# Mutating a nanobody against a MerR-type domain

Target, an HTH merR-type domain-containing protein from a Flavobacteriales bacterium: MNKLDIKGRVLMTPRMLSAAMGVCRQTLRNWEKQGVLVPNRVFGKVYYWEDEIAEELERLNANKHKTYHS

Starting nanobody: QVQLQESGGGLVQPGGSLRLSCAASGRGFSSHSMGWFRQAPGKGREFVASITAITRVTDYTDSVKGRFTISRDNAKNTMYLQMNNLKPEDTATYYCARLRPGRNRFNIADYDHWGQGTQVTVSS

Backbone model:
């Protein structure tokens, strides 16, 4: 299975997510503990739904940009 | 408040090329998978291509593989469809659409925002 595609949705590995967000895996684990990013486990391996991550990234970016309005 | 607007359609000879654009307004372009669909006269609207938001996984219907390329520029809130080696059977109205989060990118019913369409006509 070269493509992580289940029912028309794409899964990301922690490596892919770490690269996409520019953070280390410990940061991903910390975010899981805080309820920010909720992984899925398939046969003991950790994956993330790309669509859920995309929504969270937009939410996190919105919070970081609160302080400036024109 | 999400609005999608296609452009770039036109009349082209067989073997020619066109590049379609889909401009999005409002929030959420960079966080959603996007798709292109087409509808020929007298036929249903069919899936052409899709692209995911982060890893940009692309998928194509079999009849366009190797000829069409979907892409996106999240900084410009724009998705593209480069159409090469166009054939008369590609004649259709082309629509861009935004996928509902958590849904099946191959299922037309899971797309909830649609553009008005742009006509592509390949005349022999």
């Amino acid at each position: 299975m070269n493509k992580l595609d289940i029912k028309g949705r794409v899964l990301m590995t922690p490596r892919m997510l770490s690269a996409a967000m520019g953070v280390c895996r410990q940061t991903l684990r910390n975010w899981e503990k805080q309820g920010v990013l909720v992984p899925n486990r398939v046969f003991g391996k950790v994956y993330y739904w790309e669509d859920e991550i995309a929504e969270e990234l937009e939410r996190l970016n919105a919070n970081k940009h609160k302080t400036y309005h024109s | 408040q999400v609005q999608l607007q296609e452009s770039g359609g036109g009349l082209v000879q067989p073997g020619g090329s066109l590049r379609l654009s889909c401009a999005a307004s409002g929030r959420g372009f960079s966080s959603h998978s996007m798709g292109w669909f087409r509808q020929a006269p007298g036929k249903g609207r069919e899936f052409v291509a899709s692209i995911t938001a982060i890893t940009r996984v692309t998928d194509y219907t079999d009849s366009v593989k190797g000829r069409f390329t979907i892409s996106r520029d999240n900084a410009k809130n724009t998705m593209y469809l480069q159409m090469n080696n166009l054939k008369p059977e590609d004649t259709a109205t082309y629509y861009c659409a935004r996928l509902r989060p958590g849904r099946n990118r191959f299922n037309i019913a899971d797309y909830d925002h649609w553009g008005q369409g742009t006509q592509v006509t390949v005349s022999s």

The target's site combines helical residues, including Ala20 and an acidic stretch from Glu50 to Glu58, with strand residues Asp5, Arg9, Val10 and Met12 and loop residues Lys3, Lys7 and Gly8. Numbering is sequential along each chain, without an antibody scheme.

All structures and binding effects here are computed; none is measured. Each trial mutates the incumbent, the best nanobody so far.

## Gly28Ser + Gly102Pro

How should Gly28Ser + Gly102Pro affect complex formation? It is predicted to be strongly disfavoured, and no reliable complex emerges.

In CDR1, the Gly28 backbone hydrogen-bonds to target Glu58, while CDR3's Gly102 grazes target Arg9 and Asp51. Replacing glycine restricts backbone shape, especially with proline, so either loop may lose its fit.

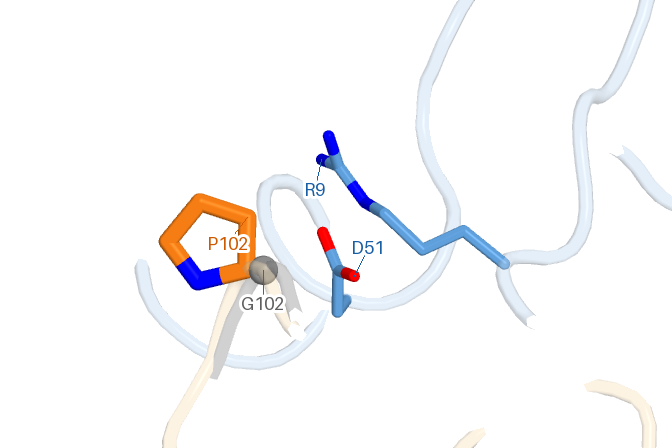
Gly102Pro near target Arg9 and Asp51, with the old side chain gray, the new one orange and target residues blue. These views use one predicted model apiece and draw its polar contacts as dashes; the text counts only contacts that most of the models share.

## Ser31Gly

Does predicted binding rise after Ser31Gly? Yes, it rises, and this variant becomes the incumbent.

Ser31 in CDR1 rests against target Ala54 and Glu58 and hydrogen-bonds to the latter. Glycine reaches Glu58 through its backbone instead, and the backbones of binder Phe29 and Ser30 join in. Removing the side chain apparently lets the loop settle around the carboxylate.

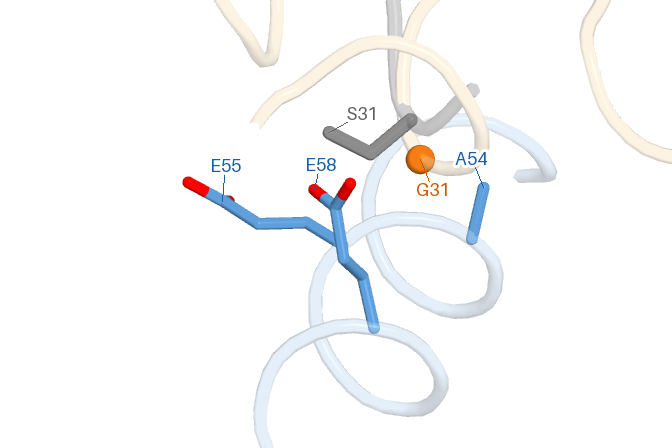
Ser31Gly beside target Ala54, Glu55 and Glu58.

## Ile54Leu + Pro101Val

If built, would Ile54Leu + Pro101Val beat the incumbent at binding? Most likely, yes, by prediction; both mutations carry forward.

In CDR2, leucine keeps isoleucine's contacts with target Met12 and Glu50 but trades Ile53 and Ala54 for Ala20 and Leu57, nonpolar partners that suit it. In CDR3, valine extends proline's contact with target Glu55 to Asp51 and Glu52, and binder Gly102 gains a backbone hydrogen bond to Asp51. Either mutation could account for the gain.

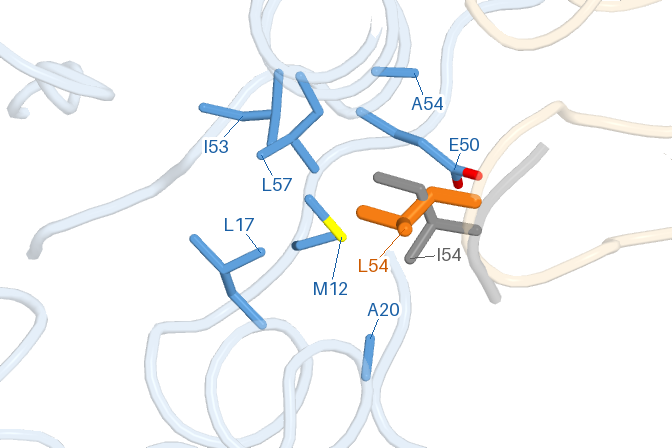
Ile54Leu among target Met12, Ala20, Glu50, Ile53, Ala54 and Leu57.

## Asn104Leu + Arg105Gln

Does Asn104Leu + Arg105Gln weaken or strengthen association? It is predicted to weaken it greatly, leaving no trustworthy pose.

In CDR3, Asn104 lies against target Lys7 and Gly8, while Arg105 forms a salt bridge with Asp5 and hydrogen-bonds to the Gly8 backbone. Neutral glutamine cannot keep the salt bridge, a plausible cost, though leucine may also fit poorly.

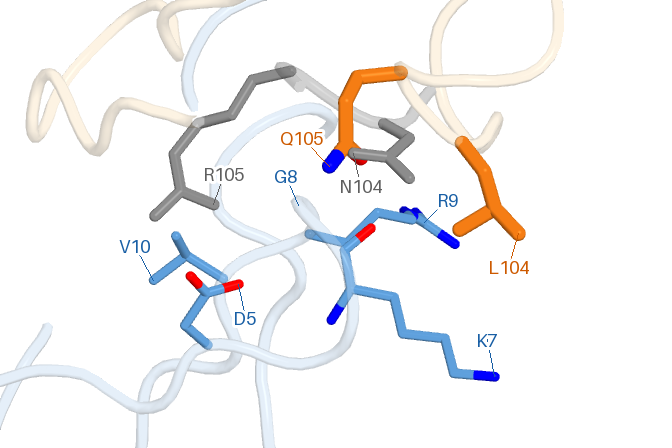
Asn104Leu + Arg105Gln near target Asp5, Lys7 and Gly8.

## Gly28His + Leu54Lys

What should Gly28His + Leu54Lys do to complex formation? It is predicted to be heavily disfavoured, with no dependable binding arrangement.

Lysine would bring a charge to Leu54's largely nonpolar patch on the target, and histidine adds bulk where CDR1 meets target Glu58. Either could be responsible.

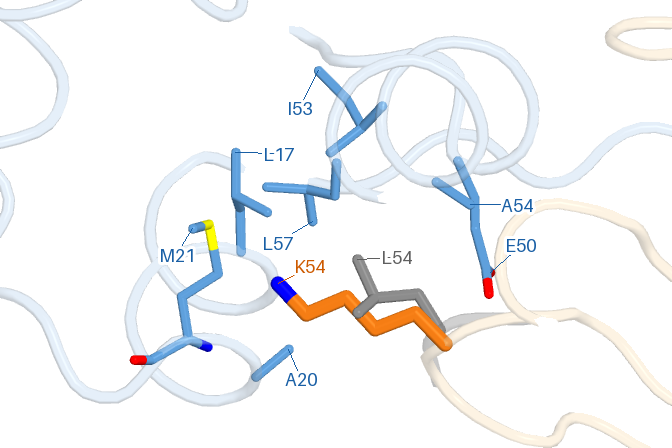
Leu54Lys laid onto the incumbent's pose, near target Ala20, Glu50 and Leu57.

## Gly31Ser + Phe106Asn

Is binding expected to rise after Gly31Ser + Phe106Asn? No, it is predicted to fall sharply.

Serine touches target Ala54 and Glu58, but the hydrogen bonds from binder residues 29–31 to Glu58 disappear, as does Gly31's backbone bond to Glu55. In CDR3, Phe106 covers target Gly8, whereas the smaller asparagine finds no lasting partner. Both loops lose contacts.

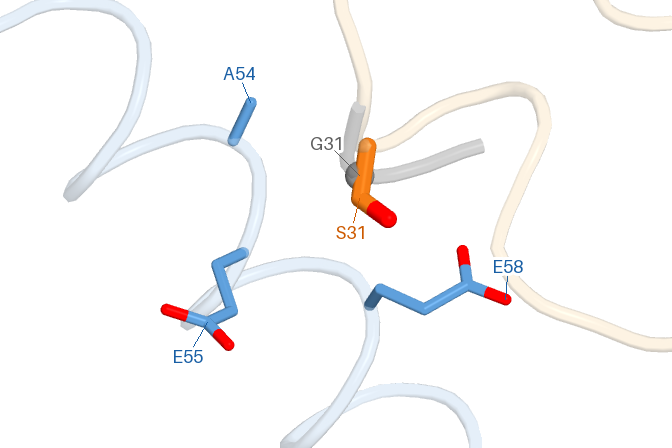
Gly31Ser near target Ala54, Glu55 and Glu58.

## Asn104Gln

Would an Asn104Gln variant outbind the incumbent? Probably not; it is predicted to fall far short.

Glutamine keeps the amide and the contact with target Lys7 but loses Gly8. An extra methylene may spoil a close fit, although this small contact change hardly explains so large a drop.

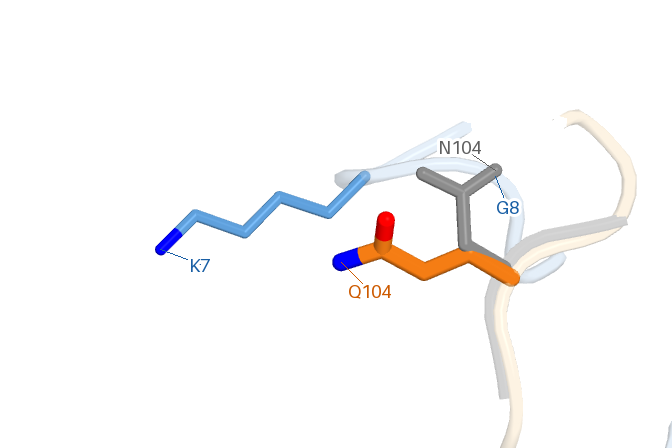
Asn104Gln beside target Lys7 and Gly8.

## Ala53Phe + Gly102Leu

Does Ala53Phe + Gly102Leu strengthen or weaken association? It weakens it greatly in the model.

CDR2's Ala53 only brushes the target, whereas phenylalanine presses against Ala54 and Glu58. Leu102 keeps the backbone bond to target Asp51 and adds contact with Arg9 and Glu52. However, binder residues 28–30 lose their backbone bonds to Glu58, suggesting that the added bulk displaces CDR1.

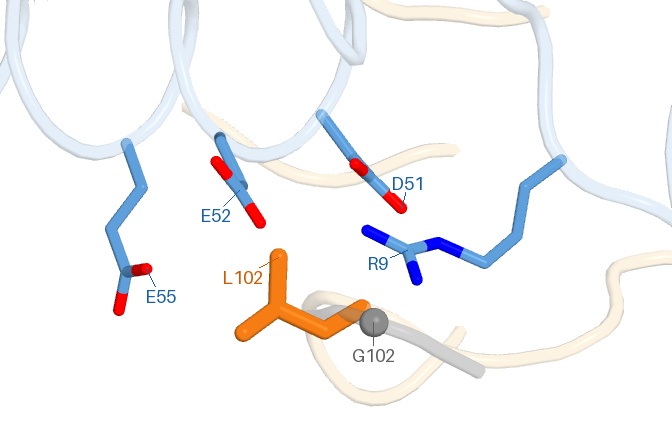
Gly102Leu among target Arg9, Asp51, Glu52 and Glu55.

## Leu54Arg + Thr55Lys

How is complex formation likely to respond to Leu54Arg + Thr55Lys? It is predicted to be strongly disfavoured, without a credible pose.

Positive charges might seem to suit target Glu50, but the incumbent holds it through the backbones of both residues and the Thr55 hydroxyl. Long, charged side chains probably fit poorly beside target Met12 and Ala20.

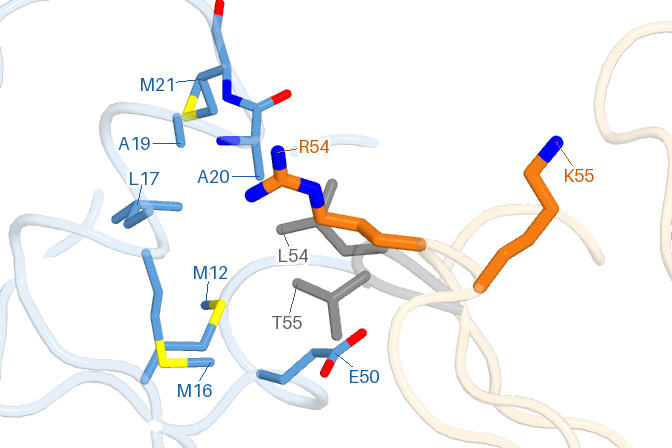
Leu54Arg + Thr55Lys laid onto the incumbent's pose, near target Met12, Ala20 and Glu50.

## Gly102Ala + Arg105Gln

Does modelled binding rise with Gly102Ala + Arg105Gln? No, it falls steeply, and the model cannot place the nanobody reliably.

Alanine adds a methyl where the binder's backbone meets target Asp51, and glutamine again removes the charge facing Asp5. Both trials containing Arg105Gln lose the pose, which implicates it without isolating it.

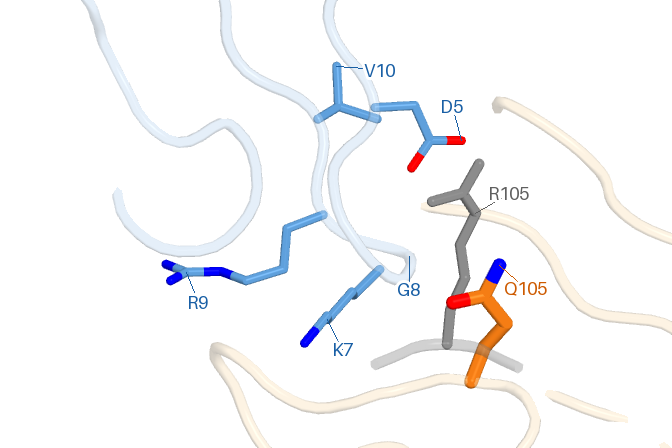
Arg105Gln near target Asp5, Lys7 and Gly8.

## Thr52Asp + Leu54Phe

If made, would Thr52Asp + Leu54Phe surpass the incumbent? Probably not; predicted binding is far poorer, with no convincing complex.

Thr52 in CDR2 hydrogen-bonds to target Glu50, which aspartate would tend to repel. Phenylalanine keeps position 54 nonpolar but may be too large for leucine's place. The two effects cannot be separated.

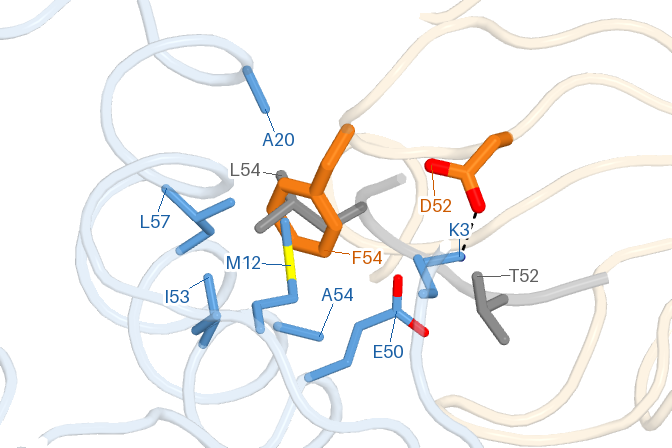
Thr52Asp + Leu54Phe near target Met12, Glu50 and Leu57.

## Gly31Ser

Does Gly31Ser alone weaken or strengthen association? It is predicted to weaken it.

Serine leans on target Glu58, but binder residues 29–31 again lose their hydrogen bonds to it, supporting the idea that this loop needs glycine to approach closely. The drop is smaller than with Gly31Ser + Phe106Asn, so Phe106 probably contributes too.

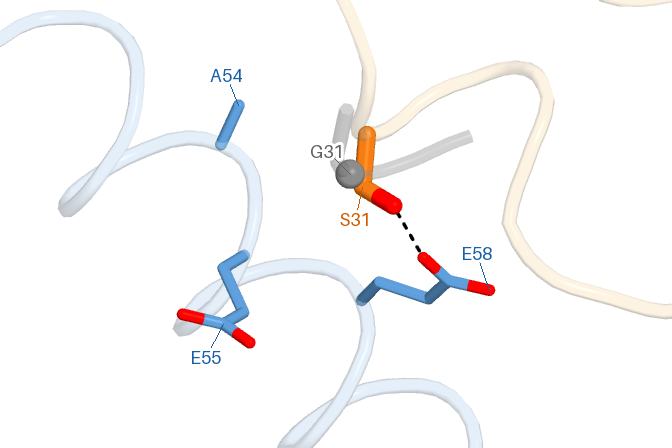
Gly31Ser alongside target Ala54, Glu55 and Glu58.

## Ser30Asp

What effect should Ser30Asp have on complex formation? It is predicted to be disfavoured.

Ser30 hydrogen-bonds to target Glu58 through both backbone and hydroxyl. Aspartate places a negative charge beside that carboxylate, and the bonds to it from binder residues 28–31 vanish. Repulsion is the likely cause.

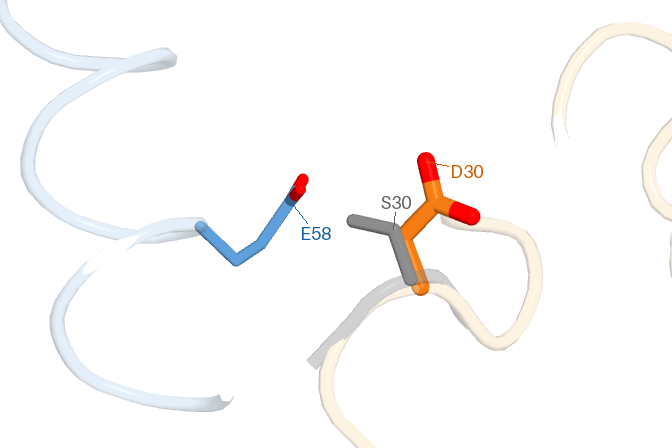
Ser30Asp beside target Glu58.

## Leu54Arg + Gly102Ser

Should binding rise after Leu54Arg + Gly102Ser? No, it is predicted to plunge, and the pose becomes uncertain.

Arginine replaces leucine's nonpolar contacts with a bulky charged group, while serine adds a side chain beside target Asp51. Every trial with a charge at 54 fares badly, though each includes another mutation.

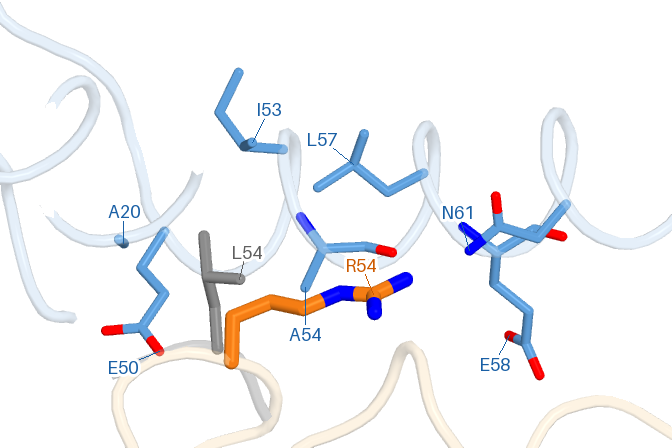
Leu54Arg laid onto the incumbent's pose, near target Ala20, Glu50 and Leu57.

## Gly28Ala + Phe29Tyr

Would Gly28Ala + Phe29Tyr beat the incumbent at binding? Probably not; it is expected to fall short.

Both original residues bond to target Glu58 through their backbones. Ala28 merely skims it, Tyr29 holds no stable contact, and binder residues 30 and 31 lose their backbone bonds too. Even small additions appear to disturb this loop's shape.

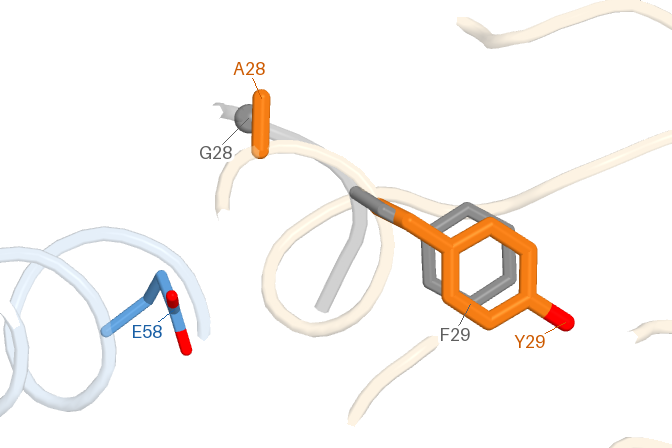
Gly28Ala + Phe29Tyr near target Glu58.

## Gly31Asn + Gly102Asn

Does Gly31Asn + Gly102Asn strengthen or weaken association? The prediction is a large weakening.

Asn102 keeps the backbone bond to target Asp51 and gains a hydrogen bond to Arg9. Asn31, like serine, sits against target Ala54 and Glu58 while residues 29–31 lose their bonds to Glu58. The new bond apparently cannot compensate.

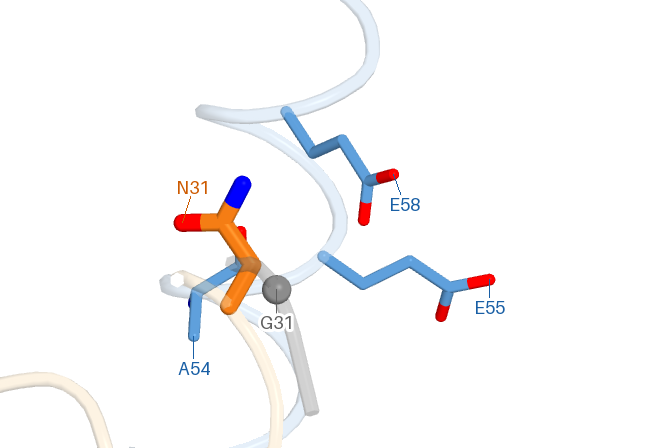
Gly31Asn near target Ala54, Glu55 and Glu58.

## Gly28Arg + Thr55Glu

How should complex formation change with Gly28Arg + Thr55Glu? It is predicted to be strongly disfavoured.

Arg28 only grazes target Glu55 and Glu58, forming no salt bridge, and CDR1's backbone bonds to Glu58 are lost. The binder's new Glu55 touches target Met12 and keeps its backbone bond to Glu50, but replaces a hydrogen-bonding hydroxyl with a like charge. Both changes may hurt, despite a new backbone bond from binder Ala53 to Glu50.

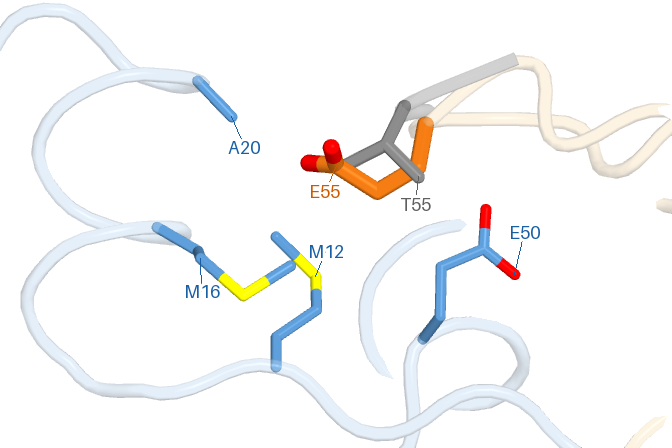
Thr55Glu near target Met12, Ala20 and Glu50.

## Ser33Thr + Thr55Leu

Does predicted binding rise after Ser33Thr + Thr55Leu? Yes, it rises, and both mutations are kept.

In CDR1, Ser33 has no steady partner, and threonine just reaches target Glu50. Leu55 gives up the hydroxyl bond to Glu50 but keeps the backbone bond and adds nonpolar contact with Met12. Binder Ala53 also gains a backbone bond to Glu50. The glutamate variant makes these contacts too, so leucine's lack of charge may matter, though neither mutation is tested alone.

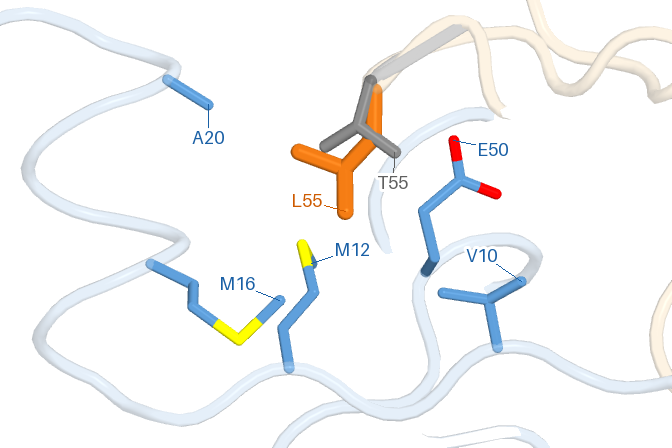
Thr55Leu among target Val10, Met12, Ala20 and Glu50.

## What this target wants from a binder

The best design carries Ser31Gly + Ser33Thr + Ile54Leu + Thr55Leu + Pro101Val. It is predicted to bind far better than the start, with a confidently modelled interface.

Final nanobody: QVQLQESGGGLVQPGGSLRLSCAASGRGFSGHTMGWFRQAPGKGREFVASITALLRVTDYTDSVKGRFTISRDNAKNTMYLQMNNLKPEDTATYYCARLRVGRNRFNIADYDHWGQGTQVTVSS

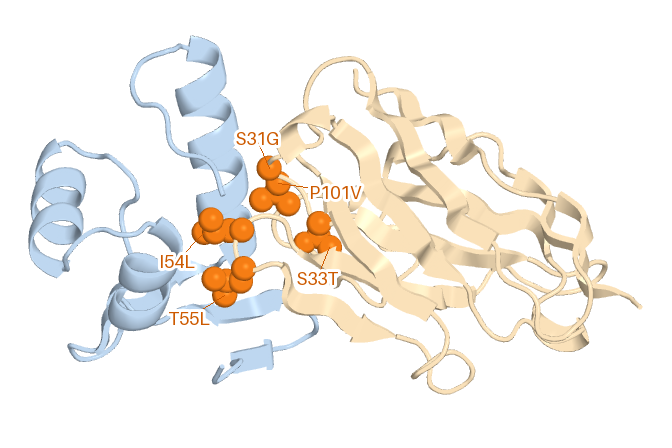
The final complex, with the target pale blue, the binder pale orange and side chains that differ from the start as orange spheres.

The predictions favour holding the target's carboxylates with backbone hydrogen bonds and small hydroxyl groups. In CDR1, residues 28–31 surround target Glu58, doing best with glycine at 31, serine at 30 and, less certainly, glycine at 28. In CDR2, Thr52 and the backbone of residues 53–55 hold target Glu50. Leucines at 54 and 55 cover target Met12, with Leu54 also reaching Leu57, while binder Val57 meets target Lys3 and Val10.

In CDR3, the predictions favour Val101 against the acidic helix and Gly102 beside target Asp51. Asn104, Arg105 and Phe106 gather around target Gly8, with arginine supplying the salt bridge to Asp5.

They disfavour a side chain at 31, a longer amide at 104 and an acid at 30. Paired mutations also caution against replacing Gly28, Gly102 or Arg105, adding bulk at 53, or placing charges at 52, 54 or 55. New contacts seem to help only when the backbone hydrogen bonds survive.